Side-chain swaps in a nanobody against a HigA-family antidote protein

Target, an addiction module antidote protein of the HigA family from Alphaproteobacteria: MARIVSRCPTHPGALLREDVIPATERSKAEIARLLGISRQHLYDILAERKPVSPEVGVRLGKLFGNGPGLWIRMQAAYDEW

Starting binder, a 123-residue nanobody: QVQLQESGGGLVQAGGSLRLTCALSERLRNLILMGWFRQPPGKEREFVASLLSGIGDTHYTDSVKGRFTISRDNAENTLYLQMNSLKTEDTAVYYCAALVVLEDEYFTTVWYWGQGTQVTVSS

In silico complex, binder last:
């Protein structure tokens, strides 16, 4: 059996890259500054080369006000796939 | 059913002010941001202002910086746009919008939009 499911769960980096950051009308550099992480770290997440760690999940939750759980659960669902 | 309702539009002379209000029918879970967009006559909808609810960070398109102020009242579940020093080029239908992530199986993003309120600035 190839993939267990035909639909891959969304990587948090993809959601940020395709939907969230564009909607903010801010640069990736500004978003990295607001998150308190390096530009390269953000770029790696957006390229799906690195996961959203629990620490970054907390920072995302603070930035948007929706708490860390959304981001952490999204990464966990992706990782289990 | 999530509903966004704009109000406060109208006819105003250049140099005047208006305050737009967006009432949300319920508190939104997993809200990413709220914002104001506008559609000038014969043009595509364009970004005006956004607010990141967590840290209160605001962002404006260049043409409205220093004249418009976005704000939110969480207790009243309401988003505002204070529009000062209005110009004829600010004439447009103004839309309130919210970006939300649904906790479905795939974490779908959804935009909720209001019906729009007309702002007309006469010279």
């Amino acid at each position: 059996m190839a993939r267990i499911v035909s639909r891959c769960p969304t990587h948090p980096g993809a959601l940020l890259r395709e939907d969230v950051i564009p909607a903010t009308e801010r640069s990736k550099a500004e978003i990295a500054r607001l998150l308190g992480i390096s530009r390269q770290h953000l770029y790696d997440i957006l390229a799906e080369r690195k996961p959203v760690s629990p620490e970054v999940g907390v920072r995302l939750g603070k930035l948007f006000g929706n708490g860390p759980g959304l981001w952490i659960r999204m990464q966990a669902a992706y990782d289990e796939w | 059913q999530v509903q966004l309702q704009e109000s406060g539009g109208g006819l105003v002379q250049a140099g005047g002010s208006l305050r737009l209000t967006c009432a949300l029918s319920e508190r939104l879970r997993n809200l990413i941001l709220m914002g104001w967009f506008r559609q000038p006559p014969g043009k595509e909808r364009e970004f005006v202002a956004s607010l990141l609810s967590g840290i209160g960070d605001t962002h404006y398109t260049d043409s409205v910086k220093g004249r418009f102020t976005i704000s939110r009242d969480n207790a009243e579940n309401t988003l505002y746009l204070q529009m000062n020093s209005l110009k004829t080029e600010d004439t447009a239908v103004y839309y309130c919008a919210a970006l939300v992530v649904l906790e479905d199986e795939y974490f779908t993003t959804v935009w909720y939009w209001g019906q729009g309120t007309q702002v007309t600035v006469s010279s």

The site on the target combines hydrophobic helical residues (L15, V20, L63, F64, L70, M74) with charged ones, including D19, R73 and the loop residues E25 and R26. Numbering is sequential along each chain, not by an antibody scheme. All structures and binding effects here are computed, not measured. Each step modifies the parent sequence, the best design so far, and is compared with it. Swaps are always in the binder.

The S50R+L99V form is predicted to grip the target about as tightly as the starting binder. In CDR2, S50 hydrogen-bonds to target R26, whereas R50 bonds to the backbone of target T24 and brings its positive charge close to R26. In CDR3, V99, like the leucine before it, only grazes the target. Gains and losses may cancel, and neither swap is kept.

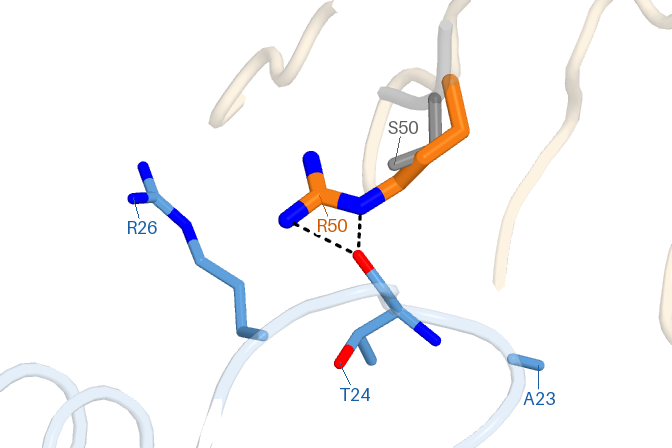
S50R beside target A23, T24 and R26, with the old side chain gray, the new one orange and target residues blue. In every panel, a dashed line is a polar contact in that particular model; some don't hold up in repeat predictions, and the text doesn't count them.

The S53G+T58A variant looks, in the model, neither better nor worse than its parent. Both CDR2 positions only skim the target before and after, 53 near F64 and 58 near R26, so these side chains probably contribute little. The parent stands.

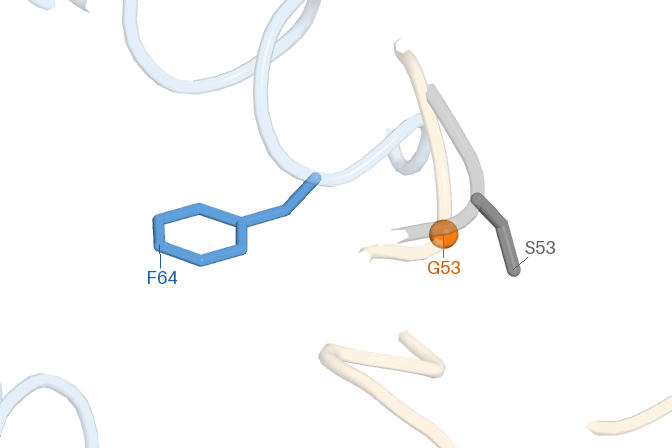
S53G beside target F64.

The binder with L31E+T109I is expected to underperform the parent and is dropped. CDR1 position 31 loses its backbone hydrogen bond to target N66. In CDR3, I109 still lies against target L15 and D19 but lacks the hydroxyl that bonded to D19. That loss may matter more, since the N66 bond also disappears in both earlier steps without a net cost.

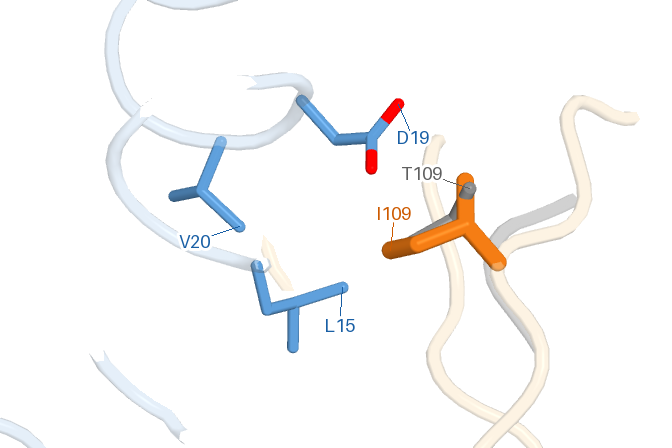
T109I with target L15, D19 and V20.

The F107Y+W111M form is predicted to hold the target more tightly and becomes the parent sequence. In CDR3, Y107 keeps the phenylalanine's packing against target L70 and M74 but not R73, and M111 largely gives up the tryptophan's contact with target A23. Elsewhere, binder S50 gains a bond to the target's T24 backbone and L99 meets target V20, while I32 leaves V20 and W71. These mixed changes do not clearly explain the gain or assign it to either swap.

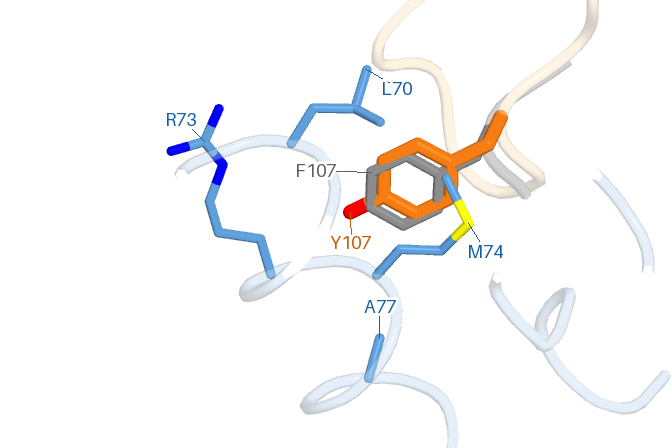
F107Y with target L70, R73, M74 and A77.

The G54I variant looks like a far worse binder in the prediction and is rejected. G54, in CDR2, makes backbone-to-backbone hydrogen bonds with target L63 and F64 at the end of a helix. I54 rests against target G65 instead, and neighbouring I55 loses its own backbone bond to L63. A branched side chain probably prevents so close an approach.

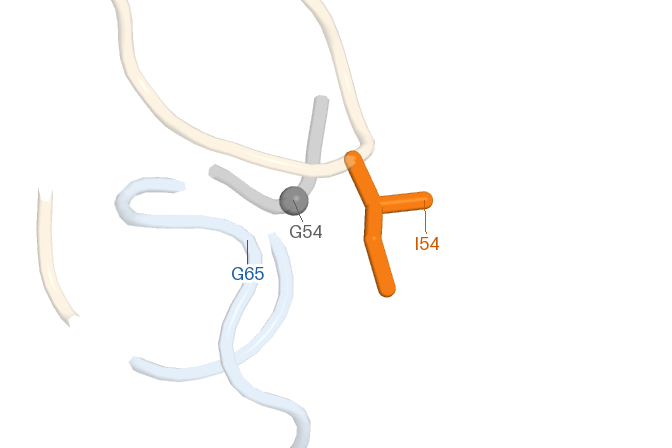
G54I near target G65, with the old binder overlaid on the new pose.

The binder with L33S+D57E is computed to fall short of the parent, which is retained. In CDR1, the small, polar S33 loses the leucine's contacts with target A23 and T24. In CDR2, E57 keeps a salt bridge to target R26 but trades the aspartate's backbone bond to R26 and contact with L34 for a bond to T24. The whole pose shifts, and either the lost hydrophobic packing or the longer acid could be responsible.

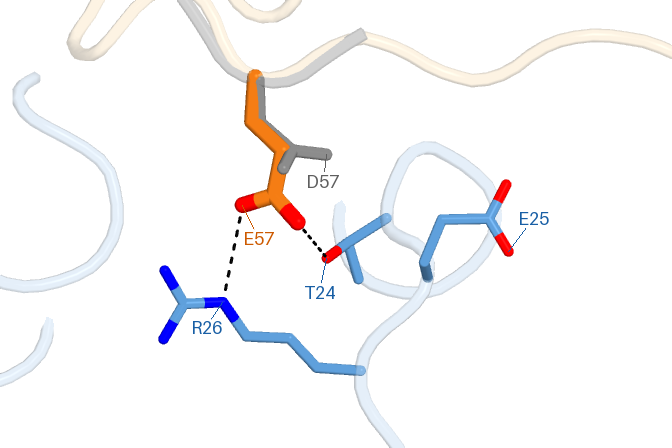
D57E with target T24, E25 and R26, the old binder overlaid on the new pose.

The G54D+E103Y form has a far weaker predicted grip and is discarded. D54 sits against target G65, and the backbone bonds of positions 54 and 55 to L63 again vanish. In CDR3, Y103 replaces the glutamate's salt bridge to target R73 with hydrogen bonds to R73 and the L70 backbone. The resemblance to G54I suggests that position 54 does much of the damage.

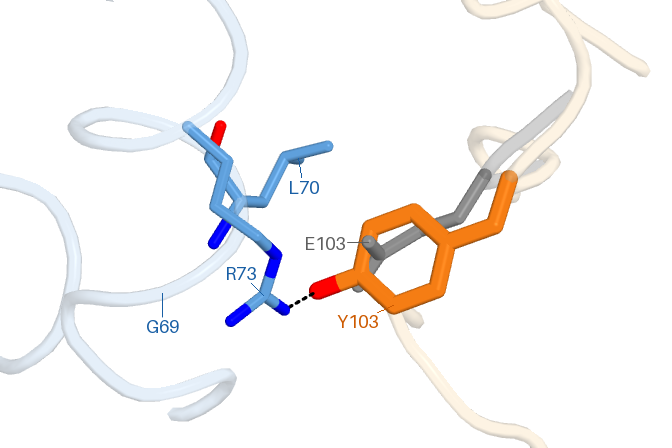
E103Y with target G69, L70 and R73.

The G54R variant is modelled as a much poorer binder than its parent and is not kept. Arginine reaches target K62 and G65, but the glycine's backbone bonds and that of I55 to L63 are lost. Even a flexible side chain seems unable to preserve the pairing.

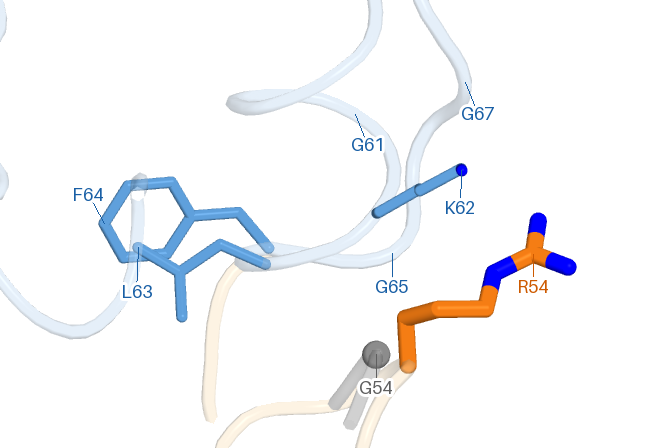
G54R beside the target stretch from G61 to G65, and G67.

The binder with L52Y+L99W is predicted to trail the parent by a wide margin and is set aside. In the parent, CDR2 residue L52 nestles among target T24, R26, L63 and F64, while L99 touches V20. The variant cannot be placed reliably, so its contacts are unknown. One or both aromatic side chains may be too bulky.

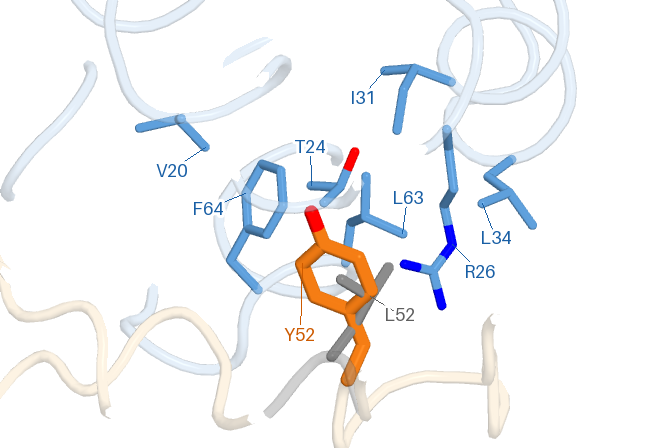
L52Y among target V20, T24, R26, L63 and F64, with the variant overlaid on the earlier design's pose.

The G54Y form is expected to grip far less tightly, leaving the parent unchanged. Tyrosine lies against target K62 and G65, and position 54 no longer bonds to the L63 and F64 backbone. The added surface apparently cannot compensate.

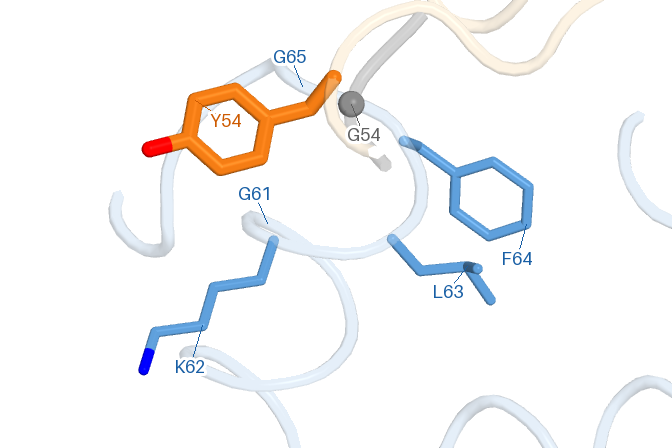
G54Y beside target G61, K62, L63, F64 and G65.

The E103M variant looks like a weaker binder by computation and is dropped. Uncharged methionine cannot form the salt bridge to target R73 and retains only glancing contact with it and L70. Binder Y106 also loses its backbone bond to target T10. These losses together may account for the decline.

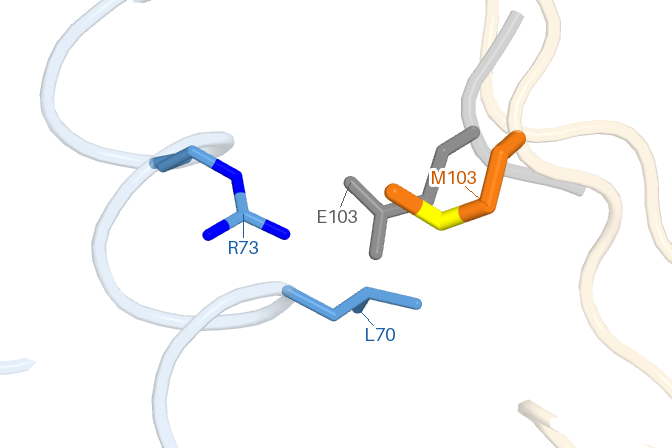
E103M with target L70 and R73.

The binder with L52R+T58I is predicted to underperform the parent severely and is rejected. Of the leucine's target partners, R52 keeps only F64, while I58 has no lasting contact and the pose moves. Position 58 was already peripheral, so the likelier cause is a long, positive side chain in a largely hydrophobic recess bordered by target R26.

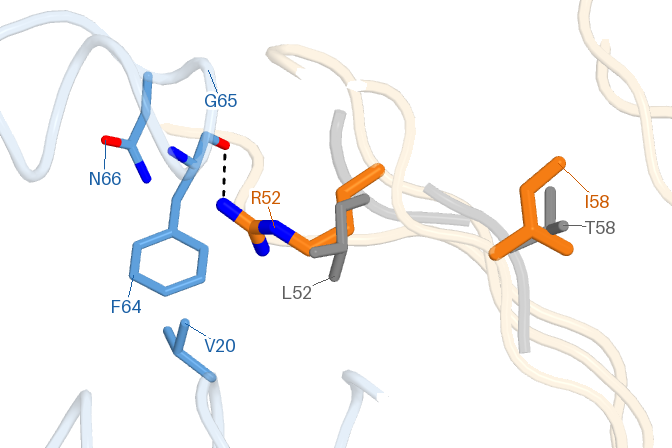
L52R and T58I with target V20, F64, G65 and N66, the old binder overlaid on the new pose.

The G54A form has a far looser computed grip and is not adopted. Alanine merely brushes target K62 through G65, and the backbone bonds of positions 54 and 55 to L63 are again absent. Since even a methyl group is costly, the position probably needs glycine's small size or its freedom of backbone conformation.

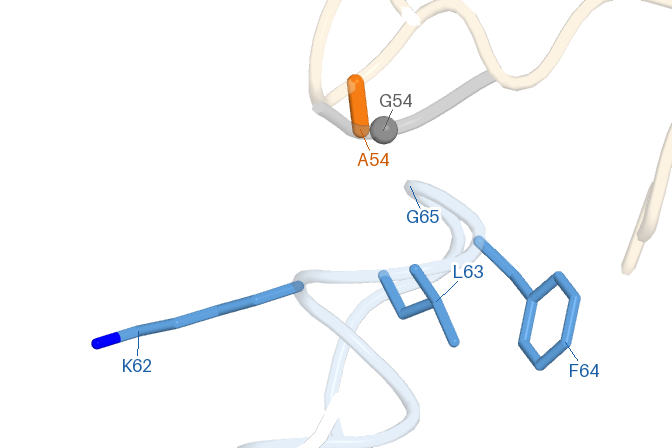
G54A with target K62, L63, F64 and G65.

The S50N variant looks like a better binder in the model and becomes the parent sequence. Asparagine keeps the serine's hydrogen bonds to target R26 and the T24 backbone and adds one to the A23 backbone. Its neutral amide both donates and accepts hydrogen bonds, which plausibly suits this spot without the repulsion arginine would face from R26.

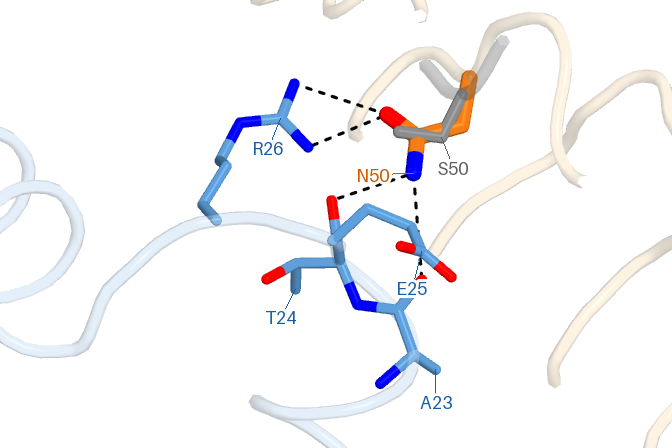
S50N with target A23, T24, E25 and R26.

The binder with E103Y+E105I is expected to match the parent, which stays in place. Y103 loses the contacts with target L70 and R73, and CDR3 position 105 stays clear of the target with either residue. An unfavourable approach of binder R29 to target R73 also disappears, perhaps offsetting the loss. Despite the E103M result, the salt bridge thus appears dispensable in some settings.

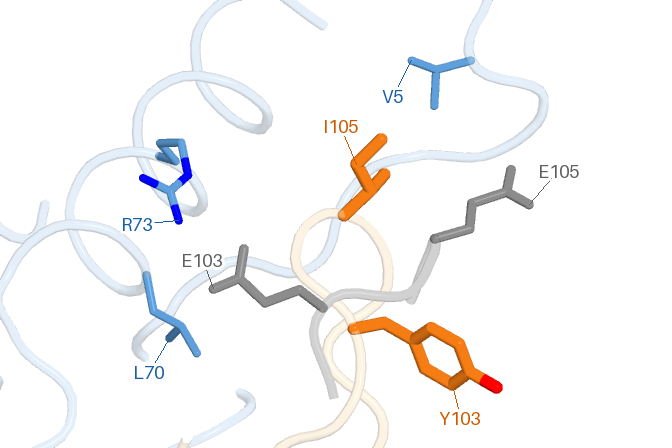
E103Y and E105I with target V5, L70 and R73.

The I32L+L99F form is predicted to grip more tightly and is carried forward. In CDR1, L32 keeps the isoleucine's contacts with target F64 and N66 and also reaches V20 and W71. F99 lies against target D19, V20 and A23, where leucine made little contact. Fuller packing around V20 probably outweighs the loss of binder N50's bond to A23 and Y106's to T10, although the two swaps cannot be credited separately.

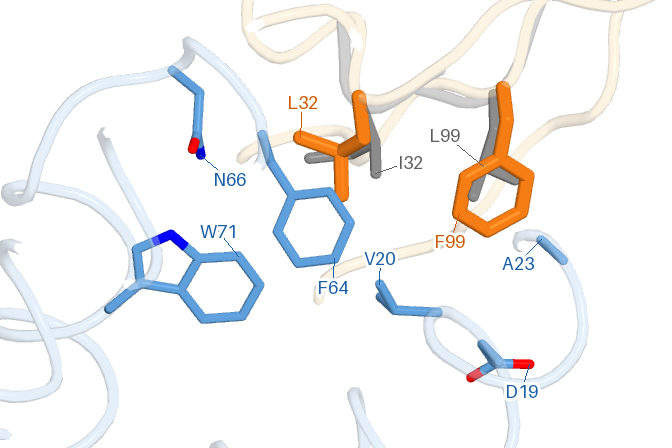
I32L and L99F with target D19, V20, A23, F64, N66 and W71.

The best design carries I32L+S50N+L99F+F107Y+W111M and is predicted to bind far better than the start, with a confidently modelled interface.

Final sequence: QVQLQESGGGLVQAGGSLRLTCALSERLRNLLLMGWFRQPPGKEREFVANLLSGIGDTHYTDSVKGRFTISRDNAENTLYLQMNSLKTEDTAVYYCAAFVVLEDEYYTTVMYWGQGTQVTVSS

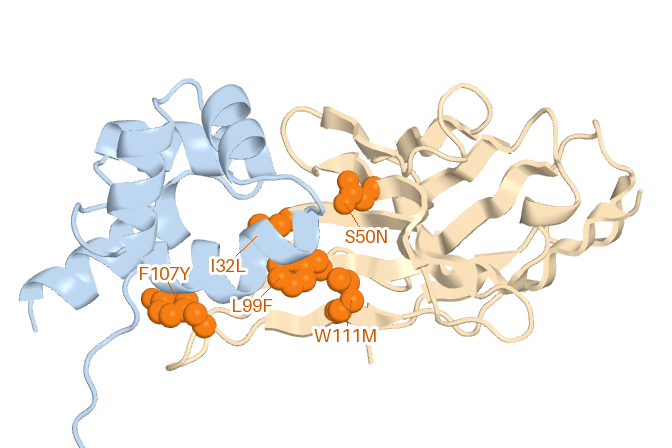
The final complex, with the target pale blue, the binder pale orange and side chains that differ from the start as orange spheres.

The predictions favor, above all, glycine at binder position 54, which lets the backbone of 54 and 55 pair with the target around L63. Small, branched, aromatic and charged replacements all fare much worse. Nearby, they favor leucine at 52, a neutral hydrogen-bonding asparagine at 50, and aspartate at 57 facing target R26. Hydrophobic side chains carry much of the rest: L32 and F99 around target V20, L33 against A23 and T24, and Y107, introduced with M111, over L70 and M74. Threonine at 109 beside target D19 and glutamate at 103 beside R73 are reasonable to retain, though the latter is not essential. On the less certain evidence of paired swaps, the things to avoid are bulk or positive charge at 52, tryptophan at 99 and a small polar residue at 33.